The binder covers a patch of helices and a short connecting loop on its target, a response regulator transcription factor from Adlercreutzia. The binder is an 83-residue minibinder, and the target sequence may represent a single domain. All structures and changes in binding here are computed, not measured.

Target: MAAVAVIAIVTLLVLNKREIDERWGLAFLGKRATEEDERSRLAHRCAEVATRGRLTPREGEVLELLAEGKSLSGVASELIIAEGTAKAHTRHIYEKLGINTRQELLDLLMAES

Starting binder: SEEEKYEELLKKIKEKLPEVAKEMKDSNPEKLEKMSDEEKKEVVKEDAKDYFEYELGDEYSDELIDKIVDEVVDEAIKEVFSQ

In silico complex, binder last:
Amino acid sequence: MAAVAVIAIVTLLVLNKREIDERWGLAFLGKRATEEDERSRLAHRCAEVATRGRLTPREGEVLELLAEGKSLSGVASELIIAEGTAKAHTRHIYEKLGINTRQELLDLLMAES
Amino acid sequence: SEEEKYEELLKKIKEKLPEVAKEMKDSNPEKLEKMSDEEKKEVVKEDAKDYFEYELGDEYSDELIDKIVDEVVDEAIKEVFSQ
């Protein structure tokens, strides 16, 4: 009797853990798919903004990395450029777009045109 | 006055280019170490031209900036990548 009860309790804990893991896994996978769709929309929006701002191809690459949340050092690492160069690109992008801050950039990218 | 602008720009680029090259090396050292000497030279030249055109383009033409970068890049690469 006691051994059966212990087995039942352990079985319920394992099943409950599996169900929680599966639900977390499904939620994570659903969130990841939604994030990939949003990243694609963000890349498309960055291309629109780059075109209207007359950004160079390099500035467009920097814009996309900034939109993804990369720091200046992250941009520099991804593009294999000096951090000072990444900063210069960012400043010139802001000038061409008529903005002054990263928040303004994010607002611009999230706005429906 | 064009001779004065050339000498001013030469001095500025000569002093700053090694710093730009070092920042570039530090940004992704593993990938840069896999590059040939010619590949390193081209990426350093391209990055330096972008940097100086943004920083100094109001005072100097892009053509003069690019010319001077081409003239001094080999020295900067030796200084930064020979270590």

The target's loop runs through Ile80, Ile81 and Ala82, with Ala76 and Ser77 before it and a helix bearing Gly84, Thr85, Ala88, His89 and His92 after it. The binder's first two helices and their linker meet the loop region, while its third helix extends along the target helix toward Glu59. Substitutions always refer to the binder, and each variant is built on and compared with the best design so far.

## Variant 1: K31F+Y54F

With K31F+Y54F, the binder is predicted to hold the target far less firmly. Binder Lys31 originally rests against target Ile80, and binder Tyr54 hydrogen-bonds to Glu59 and His89. Phenylalanine cannot make those bonds, but the variant has no reliable placement on the target, and the two substitutions cannot be separated here.

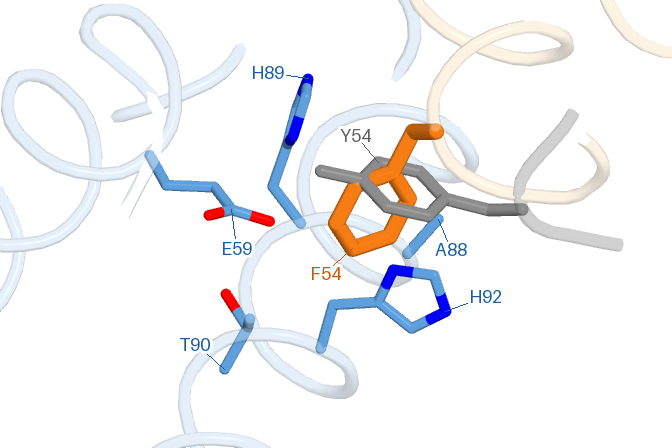
Y54F near target Glu59, Ala88, His89 and His92, with the old side chain gray, the new one orange and target residues blue. Only one of the repeated predictions is pictured each time, with dashes for its possible hydrogen bonds; the discussion ignores those that don't recur across predictions.

## Variant 2: S27A+D47T

Probably, S27A+D47T leaves the modelled binder binding much less tightly. Binder Ser27, in the first helix, hydrogen-bonds to the target backbone at Ala76 and Ile81. Binder Asp47, in the third, bonds to Thr85 and the backbone of Ala82. No dependable complex emerges, and removing either the hydroxyl or the carboxylate could be responsible.

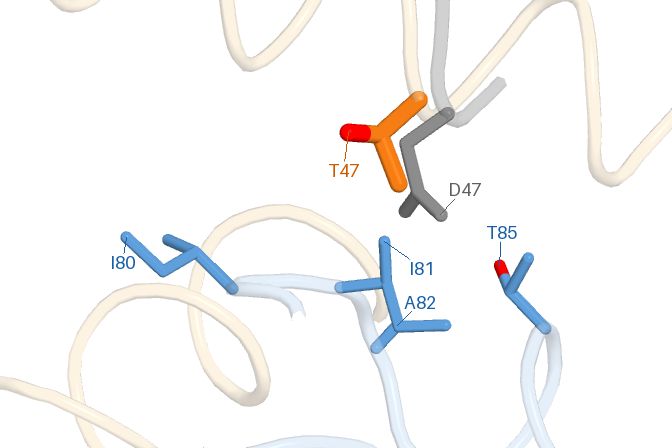
D47T beside target Ile80, Ile81, Ala82 and Thr85.

## Variant 3: N28S

Note: N28S is expected to strengthen the complex. In the binder's first loop, serine keeps asparagine's hydrogen bond to the backbone of target Ser77 but gives up its contact with Ile80. Binder Lys31 now also bonds to that backbone, and Met35 reaches Ile80. The smaller side chain may let its neighbors settle closer. N28S is carried forward into the best design so far.

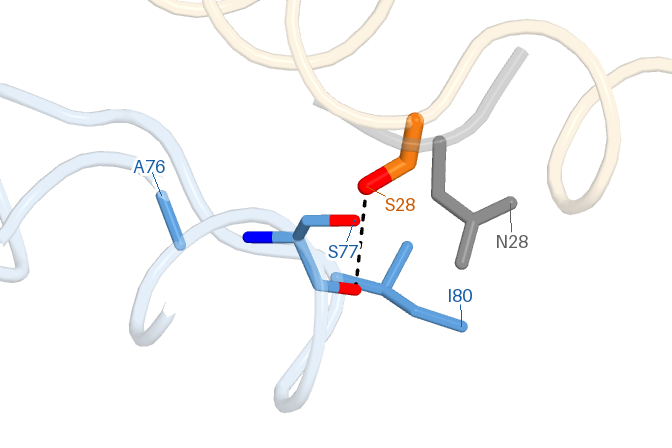
N28S beside target Ala76, Ser77 and Ile80.

## Variant 4: V20L

With V20L, the binder is predicted to hold the target about as firmly. Valine in the first helix only grazes target Ala82, whereas the longer leucine sits against it. Binder Asp47 and Asp50 gain contacts with Ala82 and Thr85, respectively, but Ser27 loses its bond to Ile81 and Leu32 leaves Ile80. The changes seem to cancel, and V20L is not kept.

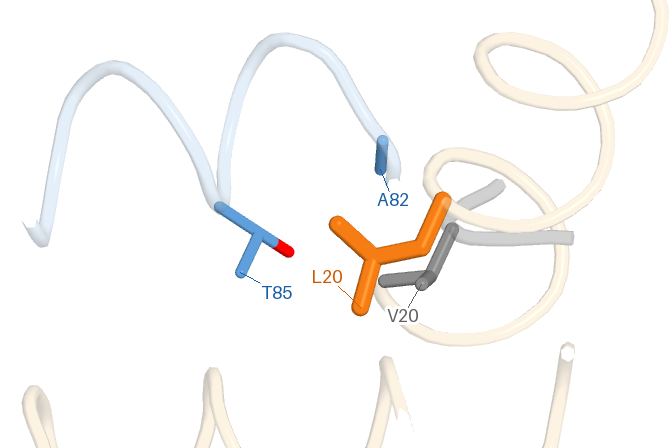
V20L near target Ala82 and Thr85.

## Variant 5: E23N

Probably, E23N leaves the binder binding far less tightly, as modelled. Binder Glu23 lies against target Ala82 and hydrogen-bonds to the backbone of Glu83 and Gly84. The start of a helix exposes backbone NH groups that suit a carboxylate. Asparagine is shorter and neutral, which may explain why this variant finds no convincing position.

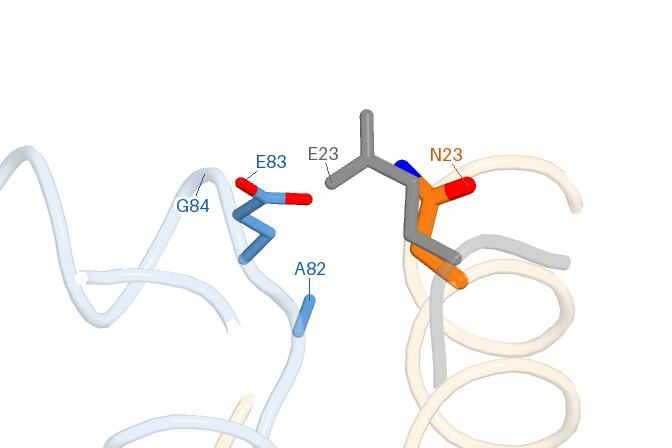
E23N beside target Ala82, Glu83 and Gly84.

## Variant 6: E23H+S27H

Note: E23H+S27H is expected to weaken the complex greatly. Binder Glu23 and Ser27 both bond to the target's backbone, at Glu83 and Gly84 and at Ile81, respectively. Histidine rings plausibly fit these close approaches poorly, though the resulting complex is too uncertain to show which matters.

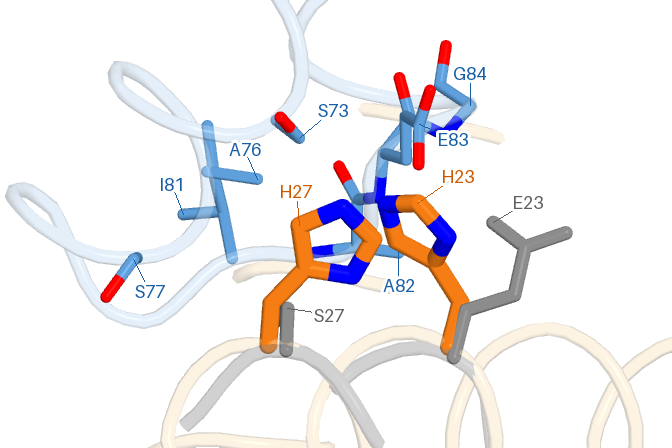
E23H+S27H laid onto the earlier design's pose, near target Ala76, Ser77 and Ile81 through Gly84.

## Variant 7: Y54F

With Y54F, the binder is predicted to hold the target less firmly. The ring still lies against target Ala88, His89 and His92, but the hydrogen bond to Glu59 goes with the hydroxyl. Because the other contacts survive, that polar link appears to contribute in its own right. Tyr54 stays.

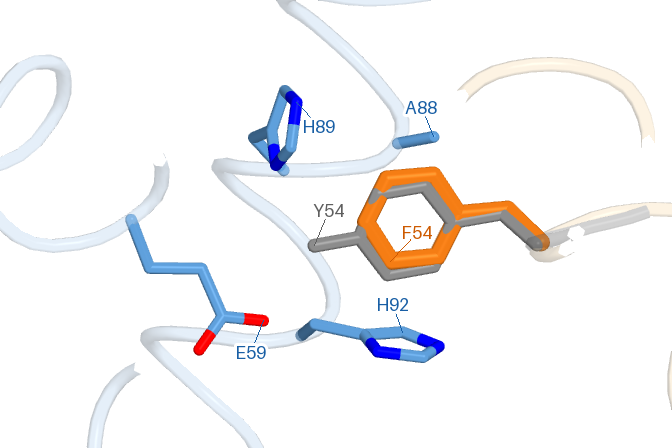
Y54F with target Glu59, Ala88, His89 and His92, the old binder laid onto the new pose.

## Variant 8: Y51P

Probably, Y51P leaves the modelled binder binding much less tightly. Binder Tyr51 covers target Gly84 from within the third helix. Proline offers little reach and lacks the backbone NH a helix needs, so it may distort the segment carrying Asp47 and Tyr54. The variant cannot be placed with confidence.

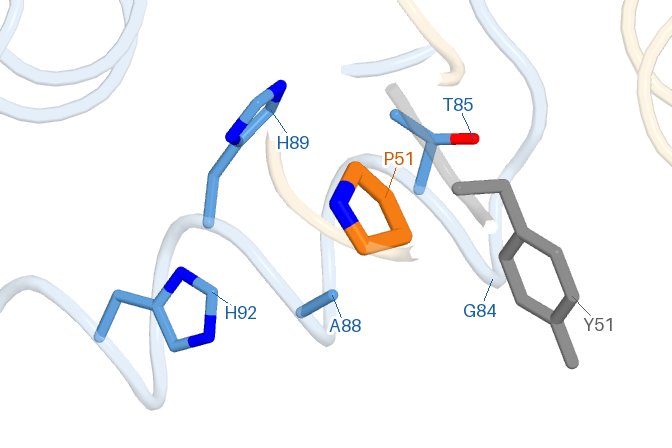
Y51P near target Gly84, Thr85, Ala88, His89 and His92.

## Variant 9: M24L+K31E

Note: M24L+K31E is expected to weaken the complex. Binder Leu24 keeps methionine's contacts with target Ile81 and Ala82 and adds Ile80. Binder Glu31 still meets Ile80 but cannot donate lysine's hydrogen bond to the Ser77 backbone. Binder Ser28 also loses its bond there, and Leu32 leaves Ile80. A loosened grip around Ser77 is a plausible cause, although neither substitution is tested alone.

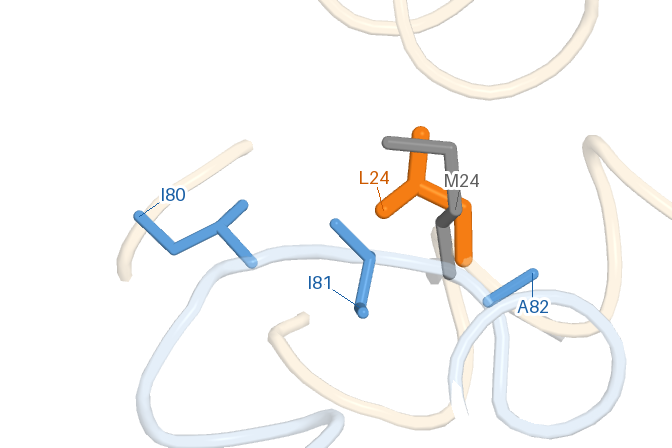
M24L beside target Ile80, Ile81 and Ala82.

## Variant 10: S28Y

With S28Y, the binder is predicted to hold the target far less firmly. Binder Ser28 bonds to the backbone of target Ser77 at short range, and tyrosine puts its hydroxyl beyond a bulky ring. No trustworthy arrangement results. Together with the gain from N28S, this suggests that space here is limited.

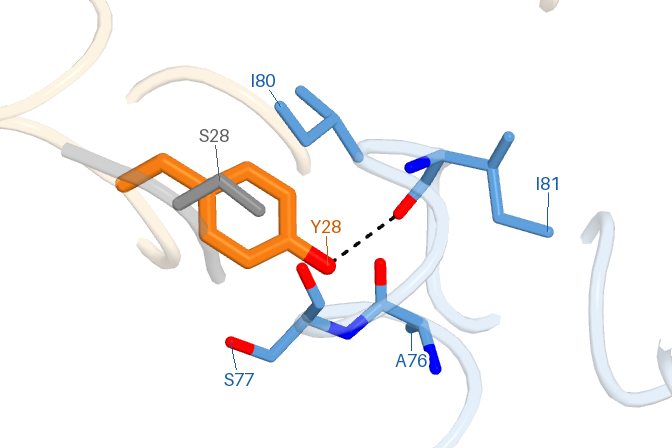
S28Y near target Ala76, Ser77, Ile80 and Ile81.

## Variant 11: V20I+Y54K

Probably, V20I+Y54K leaves the modelled binder binding about as tightly. Binder Ile20, like valine, hardly reaches target Ala82. Binder Lys54 gives up Ala88 but stays against His89 and His92, forms a salt bridge with Glu59, and bonds to His92 through its own backbone. Set beside Y54F, this suggests that a polar partner for Glu59 matters more than a ring. Neither substitution is kept.

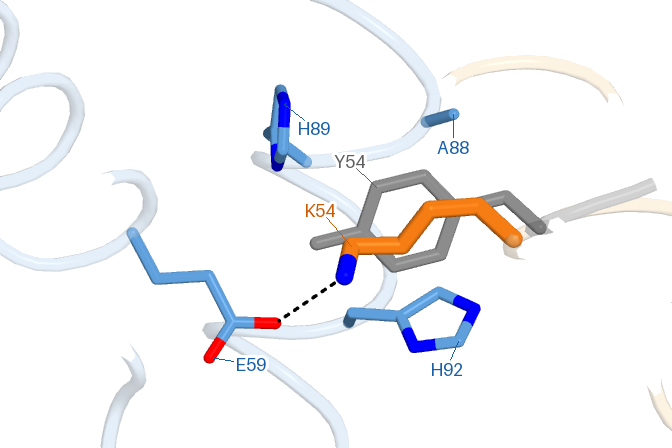
Y54K with target Glu59, Ala88, His89 and His92.

## Variant 12: Y51R+E55W

Note: Y51R+E55W is expected to weaken the complex. Binder Arg51 keeps tyrosine's contact with target Gly84 and adds Thr85. Next along the helix, binder Glu55 has a salt bridge with target Arg91, whereas tryptophan makes no lasting contact. The lost bridge or a positive charge over an uncharged patch could be costly, but the pair does not distinguish them.

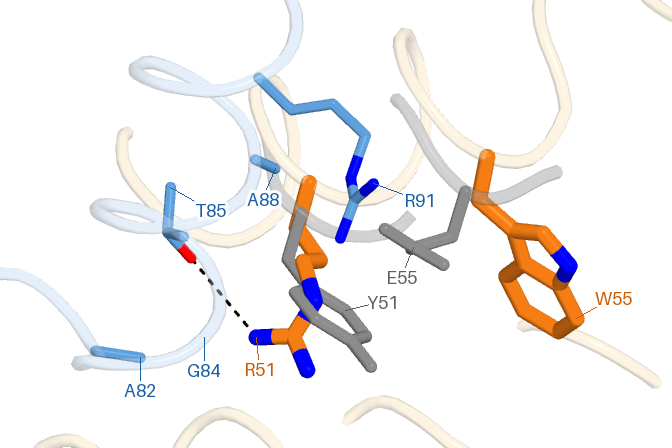
Y51R+E55W near target Gly84, Thr85, Ala88 and Arg91.

## Variant 13: K31I+D47E

With K31I+D47E, the binder is predicted to hold the target far less firmly. Isoleucine cannot reproduce binder Lys31's bond to the target Ser77 backbone. Glutamate retains binder Asp47's charge but extends it farther, possibly overshooting Ala82 and Thr85. With no credible complex to inspect, either explanation remains open.

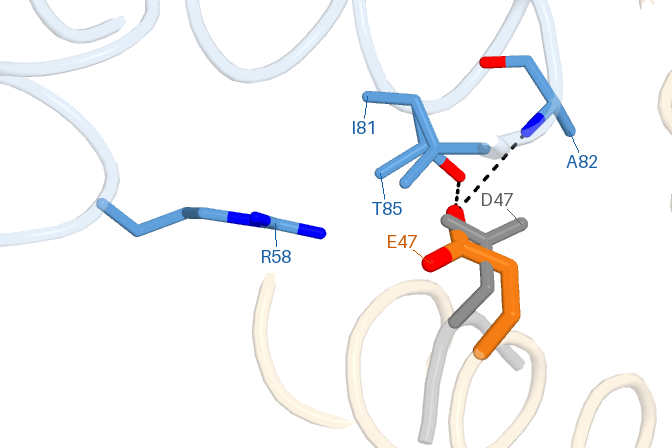
D47E near target Arg58, Ile81, Ala82 and Thr85.

## Variant 14: S28D+E55R

Probably, S28D+E55R leaves the binder binding much less tightly, as modelled. Aspartate replaces the binder's hydroxyl beside the target Ser77 backbone with a charged group. Arginine turns the binder's attraction to target Arg91 into a potential repulsion. Either could hurt, and the variant settles into no reliable position.

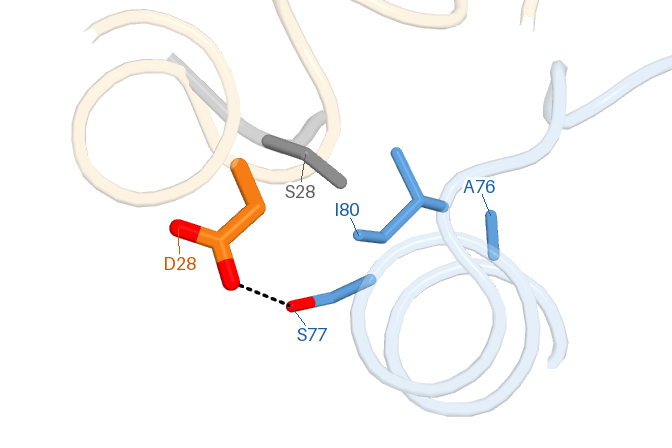
S28D beside target Ala76, Ser77 and Ile80.

## Variant 15: E23W+S27M

Note: E23W+S27M is expected to weaken the complex greatly. Large, mostly nonpolar side chains replace the binder's carboxylate and hydroxyl, which bond to the target backbone at Glu83, Gly84 and Ile81. The binding arrangement becomes uncertain. As with the histidine pair, crowding and lost hydrogen bonds are both plausible causes.

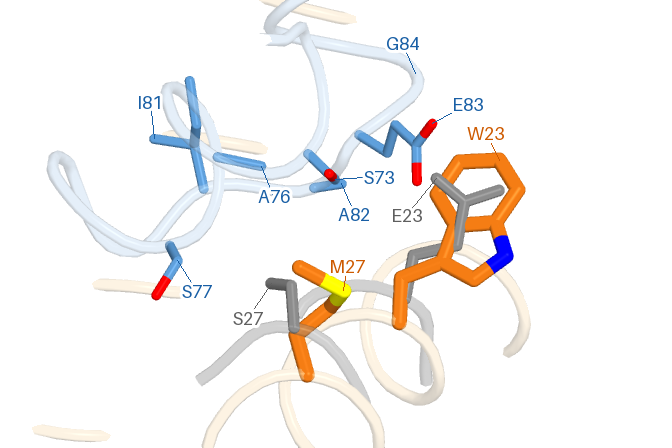
E23W+S27M laid onto the earlier design's pose, near target Ala76, Ser77 and Ile81 through Gly84.

## Variant 16: D47E

With D47E, the binder is predicted to hold the target far less firmly. Binder Asp47 nestles against target Ile81 and Thr85 while bonding to Thr85 and the Ala82 backbone. One extra methylene is enough to leave no dependable complex, suggesting that the carboxylate's exact reach matters. This could also account for variant 13, leaving the effect of K31I unknown.

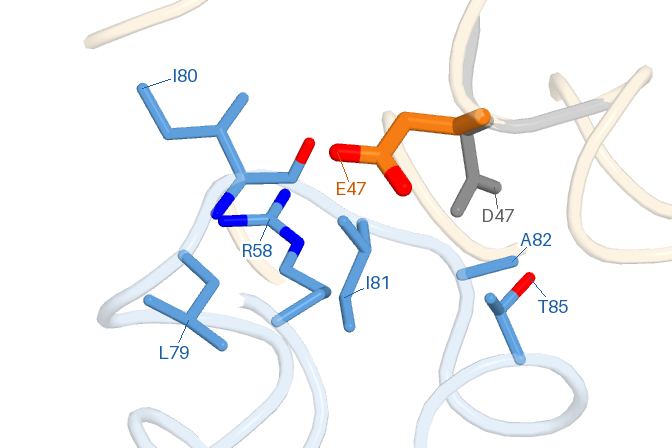
D47E laid onto the earlier design's pose, near target Arg58, Ile81, Ala82 and Thr85.

## Variant 17: V20L+Y51M

Probably, V20L+Y51M leaves the modelled binder binding more tightly. Binder Leu20 closes on target Ala82, and Met51 covers Thr85 as well as Gly84. The gain comes despite losing binder Ser27's bond to Ile81 and Glu55's bridge to Arg91. Since V20L alone changes little, methionine probably helps, perhaps only alongside leucine. Arginine at 51 also reaches Thr85, so an uncharged, flexible chain may be what suits this patch. Both substitutions join the best design so far.

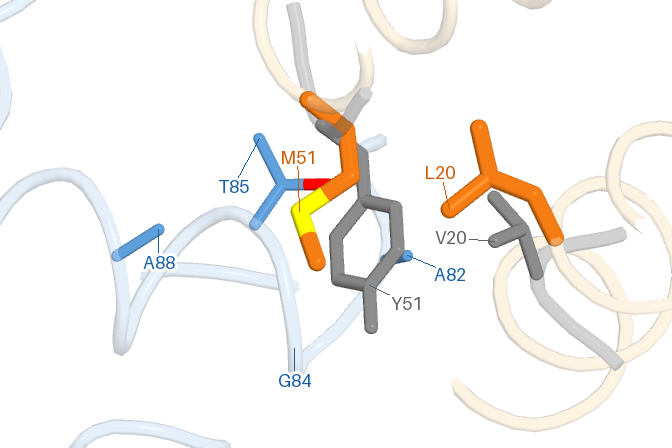
V20L+Y51M near target Ala82, Gly84, Thr85 and Ala88.

## Variant 18: S27V+M35R

Note: S27V+M35R is expected to weaken the complex greatly. Binder Ser27 now only skims the target, and valine presses against Ala76, Ser77 and Glu83. In a binder loop, Arg35 largely gives up methionine's contact with target Ile80, while Tyr54 loses a hydrogen bond to His89. Crowding at 27 or poorer cover of Ile80 may contribute, but the contacts do not clearly explain so large a drop.

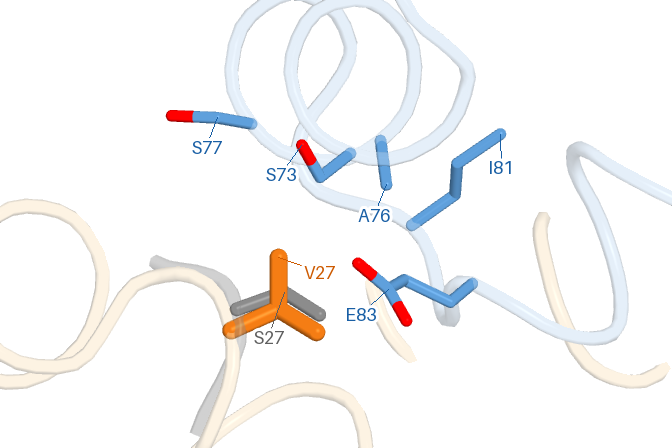
S27V near target Ser73, Ala76, Ser77, Ile81 and Glu83.

## What this target wants

The best design overall is variant 17, carrying V20L+N28S+Y51M. It is predicted to bind far better than the starting design, with a confidently modelled interface.

Final binder: SEEEKYEELLKKIKEKLPELAKEMKDSSPEKLEKMSDEEKKEVVKEDAKDMFEYELGDEYSDELIDKIVDEVVDEAIKEVFSQ

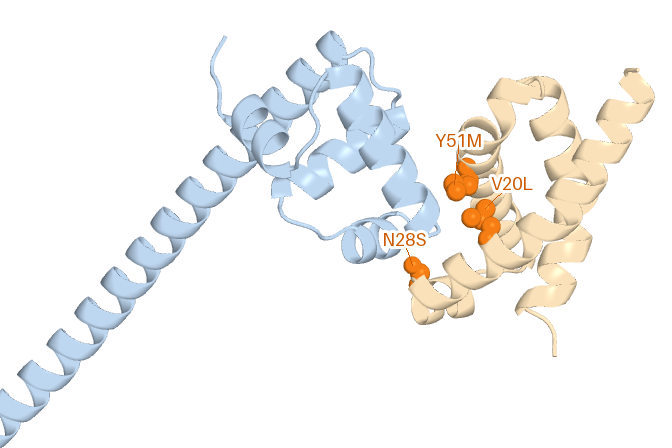
The final complex, with the target pale blue, the binder pale orange and side chains that differ from the start as orange spheres.

The predictions favor precisely sized polar groups against the target's exposed backbone. Binder Glu23 bonds to Gly84, Asp47 to Ala82 and the Thr85 side chain, and Ser28 and Lys31 to Ser77. Position 54 favors a long side chain with a polar tip for target Glu59: tyrosine serves, and lysine appears comparable. In the final model, binder Asp50 also meets His89, and Glu46 pairs with Arg58, though neither position is varied.

Around these bonds, the predictions favor flexible nonpolar cover. Binder Leu20 and Met24 shield target Ala82 and, for Met24, Ile81. Binder Leu32 and Met35 meet Ile80, and Met51 lies over Gly84 and Thr85.

They disfavor asparagine at binder position 23, glutamate at 47, a bulky ring at 28, proline at 51 and phenylalanine at 54. Serine is the safest choice at 27, although every replacement there comes with a second substitution. Added contact alone does not ensure better predicted binding; this target appears to reward packing that leaves its main polar partners in place.